The target is a WXG100 family type VII secretion target from Nocardia.

Target sequence: MPTPIEVLNWDVSGLQAVADNATRIAEAIITASNTMHGTIYSLGWKGDARSAAEGRADREQAQMRAIATAYDDLSTACAGAARDMAHAISEIRTILQHYVALPVTVGDDWSISGARGHGA

Starting binder sequence: DMAESLRTAIKVLEEFDDPEAKKLIKKIRALIREIEDDPDSEESDEKQEQYVDVIIEVVKLAIARLIQ

All structures and changes in binding described here are computed, not measured.

The 68-residue binder lays its fourth helix along a mostly helical, nonpolar stretch of the target. At one end, binder Q48 meets the target's loop residue W45, and binder Y51 meets L43. In the middle, binder V52, I55, I56 and V59 cover a surface formed by target A32, M36, I40 and M64. At the other end, binder I63, L66 and I67 reach target I25, A28, I29 and Y71. Binder D53 and K60 form salt bridges with target R56 and E60, respectively.

## Step 1: V54A/V59A

The V54A/V59A variant is predicted to bind more tightly than the starting design. Position 54 makes no lasting target contact as either residue. At 59, alanine keeps target M36 and M64 but gives up A32, while binder L66 loses target I25. A smaller side chain may let the helix settle against the methionines, although neither mutation is tested alone. This variant becomes the parent.

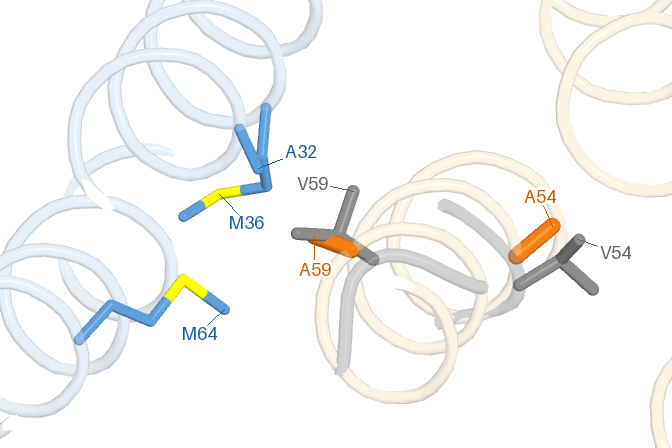
V59A/V54A with target A32, M36 and M64; old side chains are gray, new ones orange and target residues blue. Throughout, dashed lines are the polar contacts of just the one model drawn; the discussion ignores those that don't recur across predictions.

## Step 2: Q48E

Q48E leaves predicted binding essentially unchanged. The parent's glutamine lies against target L43, W45 and A49, whereas glutamate retains only W45. The lost contacts apparently contribute little, and the parent is kept.

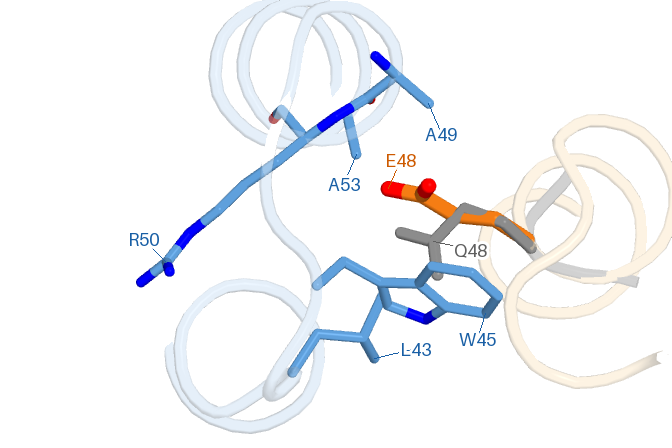
Q48E with target L43, W45 and A49.

## Step 3: D53W/I55L

With D53W/I55L, computed binding goes down sharply. The variant cannot be placed reliably on the target. Tryptophan cannot form the salt bridge that D53 makes with target R56, and leucine reshapes a side chain resting on target M36, T39 and I40. Either could contribute, and neither is kept.

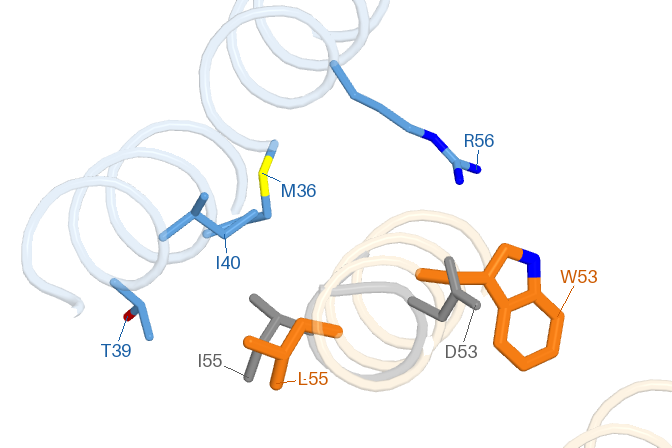
I55L/D53W with target M36, T39, I40 and R56.

## Step 4: I63W

I63W is predicted to bind much more weakly. The isoleucine fits among target I29, A32 and M64, but with tryptophan the binder's position becomes uncertain. The indole ring is probably too large for this site, so I63 stays.

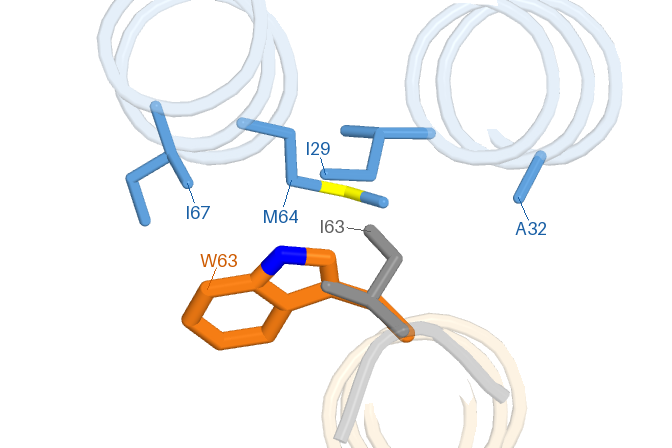
I63W with target I29, A32 and M64.

## Step 5: Y51L

Predicted binding is reduced by Y51L. Tyrosine rests against target L43, whereas leucine contacts W45 instead. Binder L6 gains target T39 and binder V52 gains W45, but these additions evidently do not compensate. The longer aromatic side chain seems better suited to covering L43 and is retained.

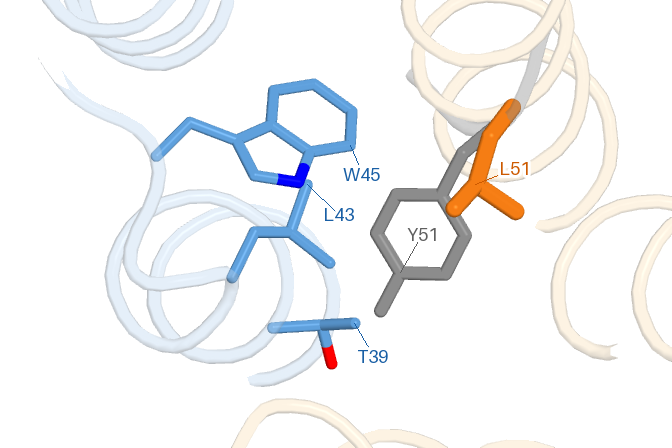
Y51L with target T39, L43 and W45.

## Step 6: Y51E/I56R

Y51E/I56R greatly reduces predicted binding and leaves no dependable model of the complex. In the parent, Y51 covers target L43, and I56 lies among target M36, I40, R56 and E60. Both mutations put charge where nonpolar surface was buried, a likely cost that cannot be divided between them. The pair is dropped.

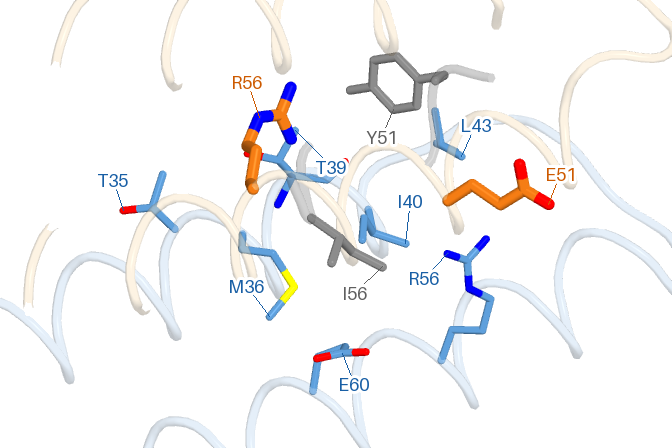
I56R/Y51E laid onto the parent's pose, with target M36, I40, L43, R56 and E60.

## Step 7: I56Q

Computed binding falls steeply with I56Q. No reliable binding arrangement emerges. Glutamine would bring a polar amide against target M36 and I40, where it would probably lack hydrogen-bond partners. This suggests that position 56 needs a nonpolar side chain, and the parent stands.

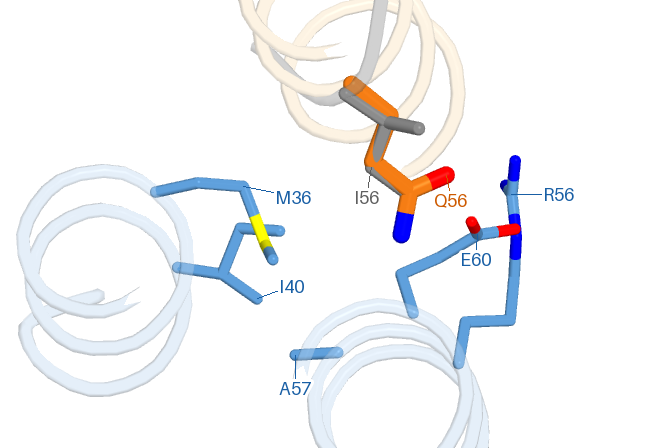
I56Q laid onto the parent's pose, with target M36, I40, R56 and E60.

## Step 8: I56V

With I56V, predicted binding is about the same. Valine keeps target M36 and E60 while losing I40 and R56. It shares isoleucine's nonpolar, β-branched character, which may matter more here than full reach. The parent keeps I56.

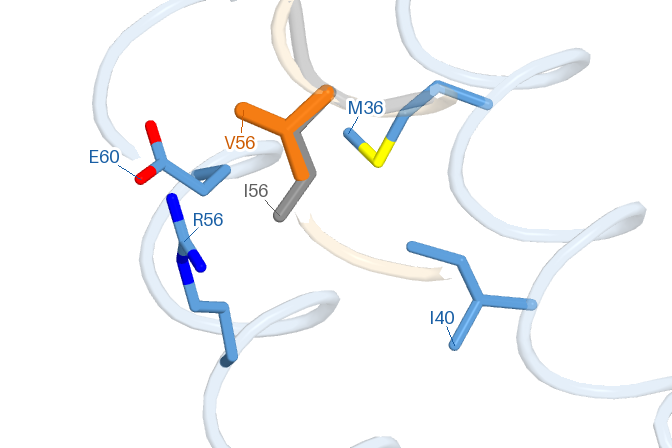
I56V with target M36, I40, R56 and E60.

## Step 9: E49K

E49K makes no appreciable difference to computed binding. The glutamate only grazes target R56, and lysine puts a positive charge near that arginine. Tolerance of the reversal suggests a peripheral position where water screens the charges. The mutation is not carried forward.

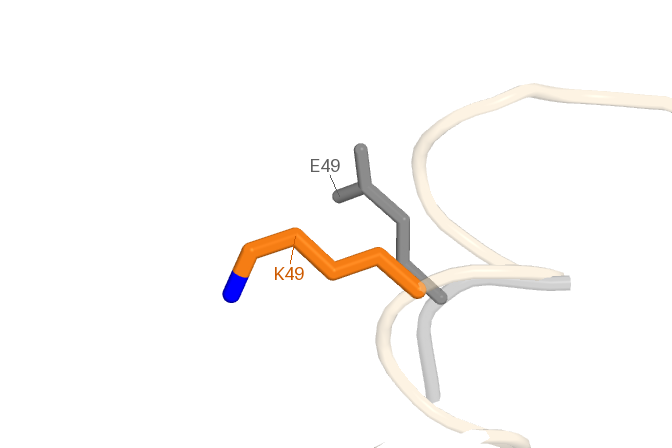
E49K, with no target residue close enough to be drawn.

## Step 10: D45W/V52Y

The D45W/V52Y variant is predicted to bind far more weakly, and its placement is unresolved. In the parent, D45 only brushes target A49, while V52 sits against target I40 and R56. Tyrosine may crowd the valine's site, but an effect of the tryptophan cannot be excluded. Both are discarded.

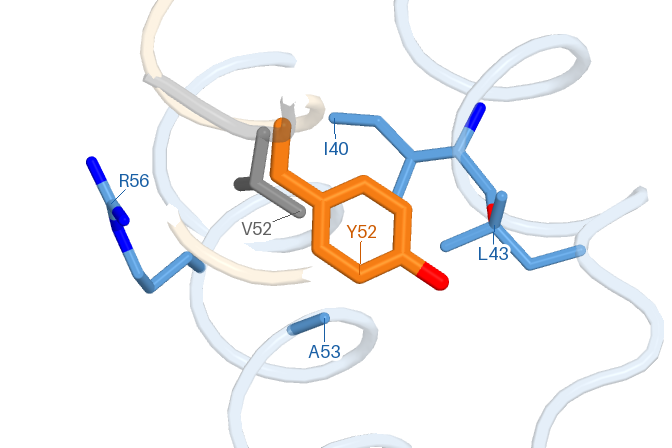
V52Y laid onto the parent's pose, with target I40, L43, A53 and R56.

## Step 11: A62V

Predicted binding is improved by A62V. Alanine makes no persistent target contact, whereas valine just reaches target A32. The added methyl groups may fill a little space at the interface edge, though so light a contact explains the gain only in part. This variant becomes the parent.

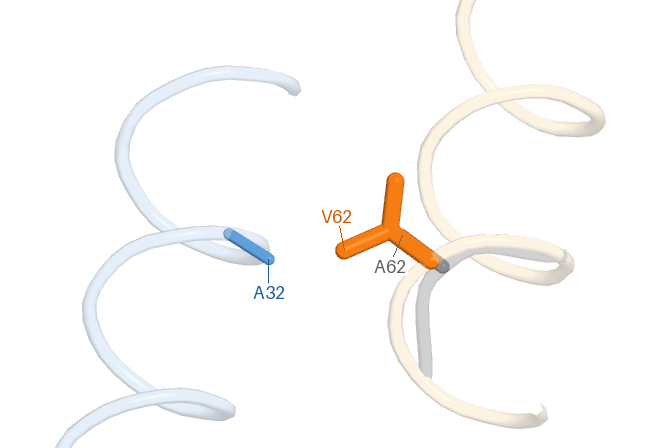
A62V with target A32.

## Step 12: L66D/I67F

For L66D/I67F, computed binding goes down by a large margin. Leucine lies against target A28 and I29, while aspartate only skims R24, I25 and A28. Phenylalanine keeps the contact of binder I67 with target Y71 and adds I25. Replacing nonpolar contact with a charge at 66 is a plausible cause, but the mutations are not separated. The parent is retained.

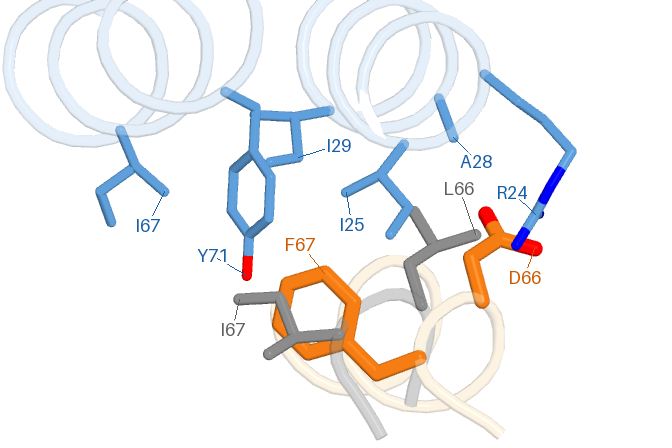
L66D/I67F with target R24, I25, A28, I29 and Y71.

## Step 13: K27E

Predicted binding is effectively unchanged by K27E. This position lies on the binder's second helix, and neither residue makes sustained contact with the target, consistent with its charge mattering little. K27 stays.

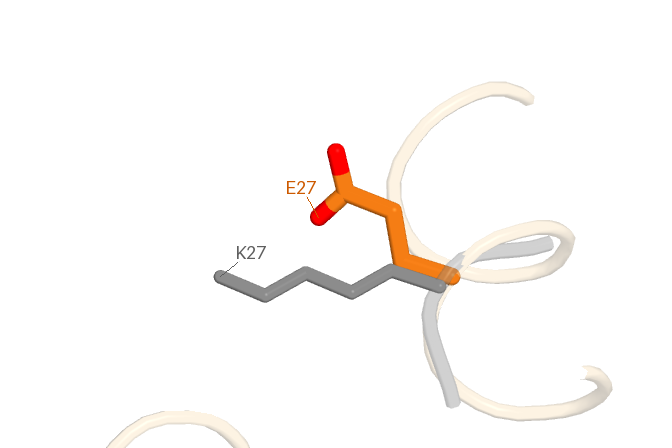
K27E, with no target residue near enough to be shown.

## Step 14: I56L/L66M

I56L/L66M strongly reduces predicted binding. Leucine at 56 keeps target M36, I40, R56 and E60. Methionine at 66 holds target A28 but loses I29, and binder A59 loses target M64. Altered side-chain shapes may shift the helix, but these modest losses do not fully explain the drop or identify its source. Neither mutation is adopted.

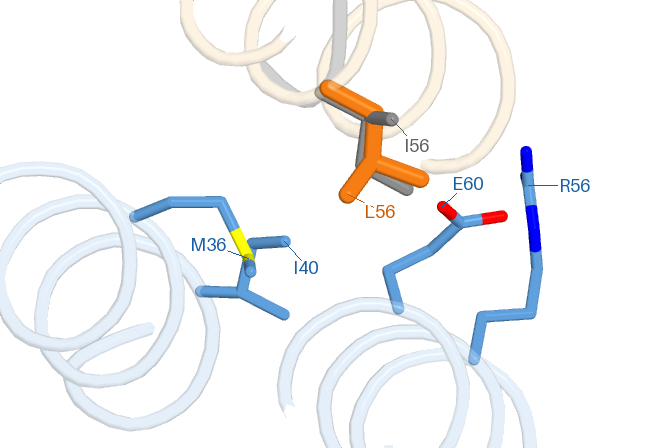
I56L with target M36, I40, R56 and E60.

## Step 15: Q48F

Computed binding goes up with Q48F. In the current parent, glutamine touches target W45 and A49; phenylalanine keeps these and adds L43 and A53. Binder D45 also gains hydrogen bonds to target W45 and the backbone of D48, plus contact with G47, while binder V52 loses target R56. The ring probably fills a nonpolar niche that glutamine and glutamate cover poorly, seating this end of the helix against the loop. This variant becomes the parent.

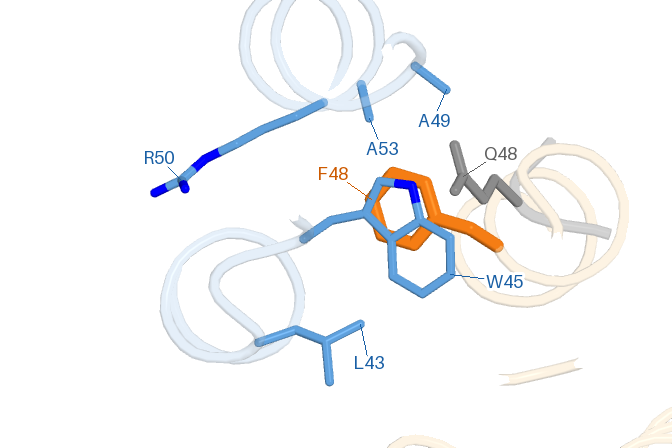
Q48F with target L43, W45, A49 and A53.

## Step 16: V52Y/I55E

V52Y/I55E is predicted to bind much more weakly, with no trustworthy placement on the target. The parent's V52 contacts target I40 and A53, and I55 contacts M36, T39 and I40. Crowding by tyrosine would agree with step 10, but burying glutamate could be costly by itself. The parent is kept.

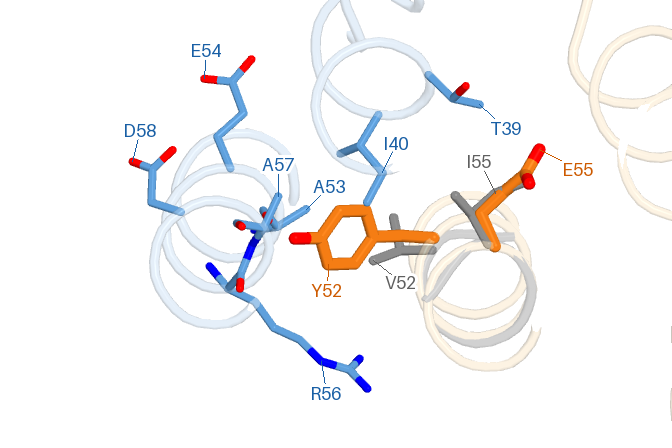
V52Y/I55E laid onto the parent's pose, with target T39, I40, A53 and R56.

## Step 17: I63W

Applied to the current parent, I63W causes a large fall in computed binding. Tryptophan keeps target I29 and reaches target I67, but loses A32 and M64. As in step 4, the ring appears too bulky to sit where isoleucine does, and I63 stays.

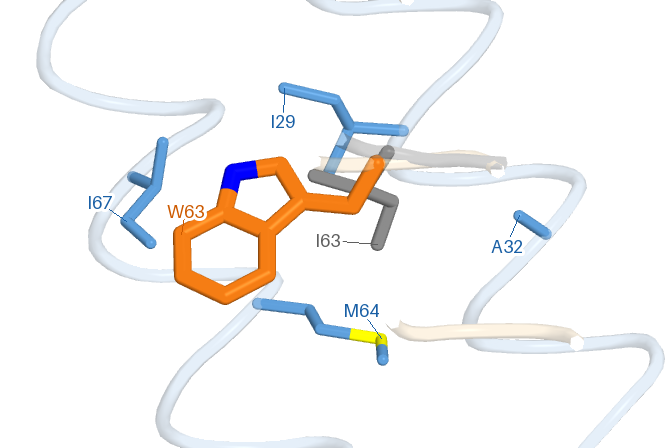
I63W with target I29, A32, M64 and I67.

## Step 18: I55L/K60R

With I55L/K60R, predicted binding stays about level. Arginine preserves the salt bridge to target E60, and leucine keeps target T39 and I40 but loses M36. Binder Y51 loses a hydrogen bond to the backbone of target T39, while binder I56 and I63 lose target I40 and A32, respectively. Tolerance of leucine here points toward D53W as the main liability in step 3, although the backgrounds differ. The parent is retained.

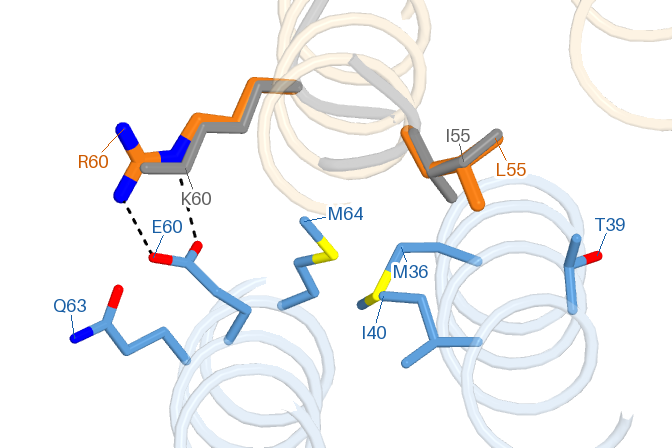
I55L/K60R with target M36, T39, I40 and E60.

## Final design

The best design is the step 15 variant, carrying Q48F/V54A/V59A/A62V. It is predicted to bind far more tightly than the starting design, with a confidently modelled interface in which binder M2, on the first helix, also meets target L43 and W45.

Final binder sequence: DMAESLRTAIKVLEEFDDPEAKKLIKKIRALIREIEDDPDSEESDEKFEQYVDAIIEVAKLVIARLIQ

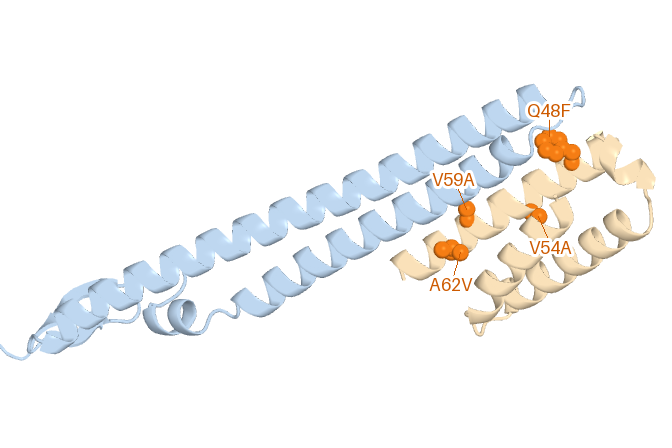
The final complex, with the target pale blue, the binder pale orange and side chains that differ from the start as orange spheres.

The predictions favor a helix with a closely fitted nonpolar face. Near target L43 and W45, they favor aromatic residues at binder positions 48 and 51, with D45 hydrogen bonding to the loop. Across target M36 and I40, the preference is for aliphatic residues: valine at 52, isoleucine or perhaps leucine at 55, and isoleucine or valine at 56. Toward target A28, I29, A32 and M64, the best combination is alanine at 59 (tested only with V54A), valine at 62, isoleucine at 63 and leucine at 66, with binder I67 against target Y71. An acid at 53 and a base at 60 complement target R56 and E60, whereas charge at binder 27 and 49 matters little.

The clearest changes to avoid are tryptophan at 63, a polar residue at 56 and leucine at 51. On evidence from paired mutations only, the predictions also disfavor large rings at 52 and 53, charges at 51, 55 and 66, and even the conservative pair I56L/L66M.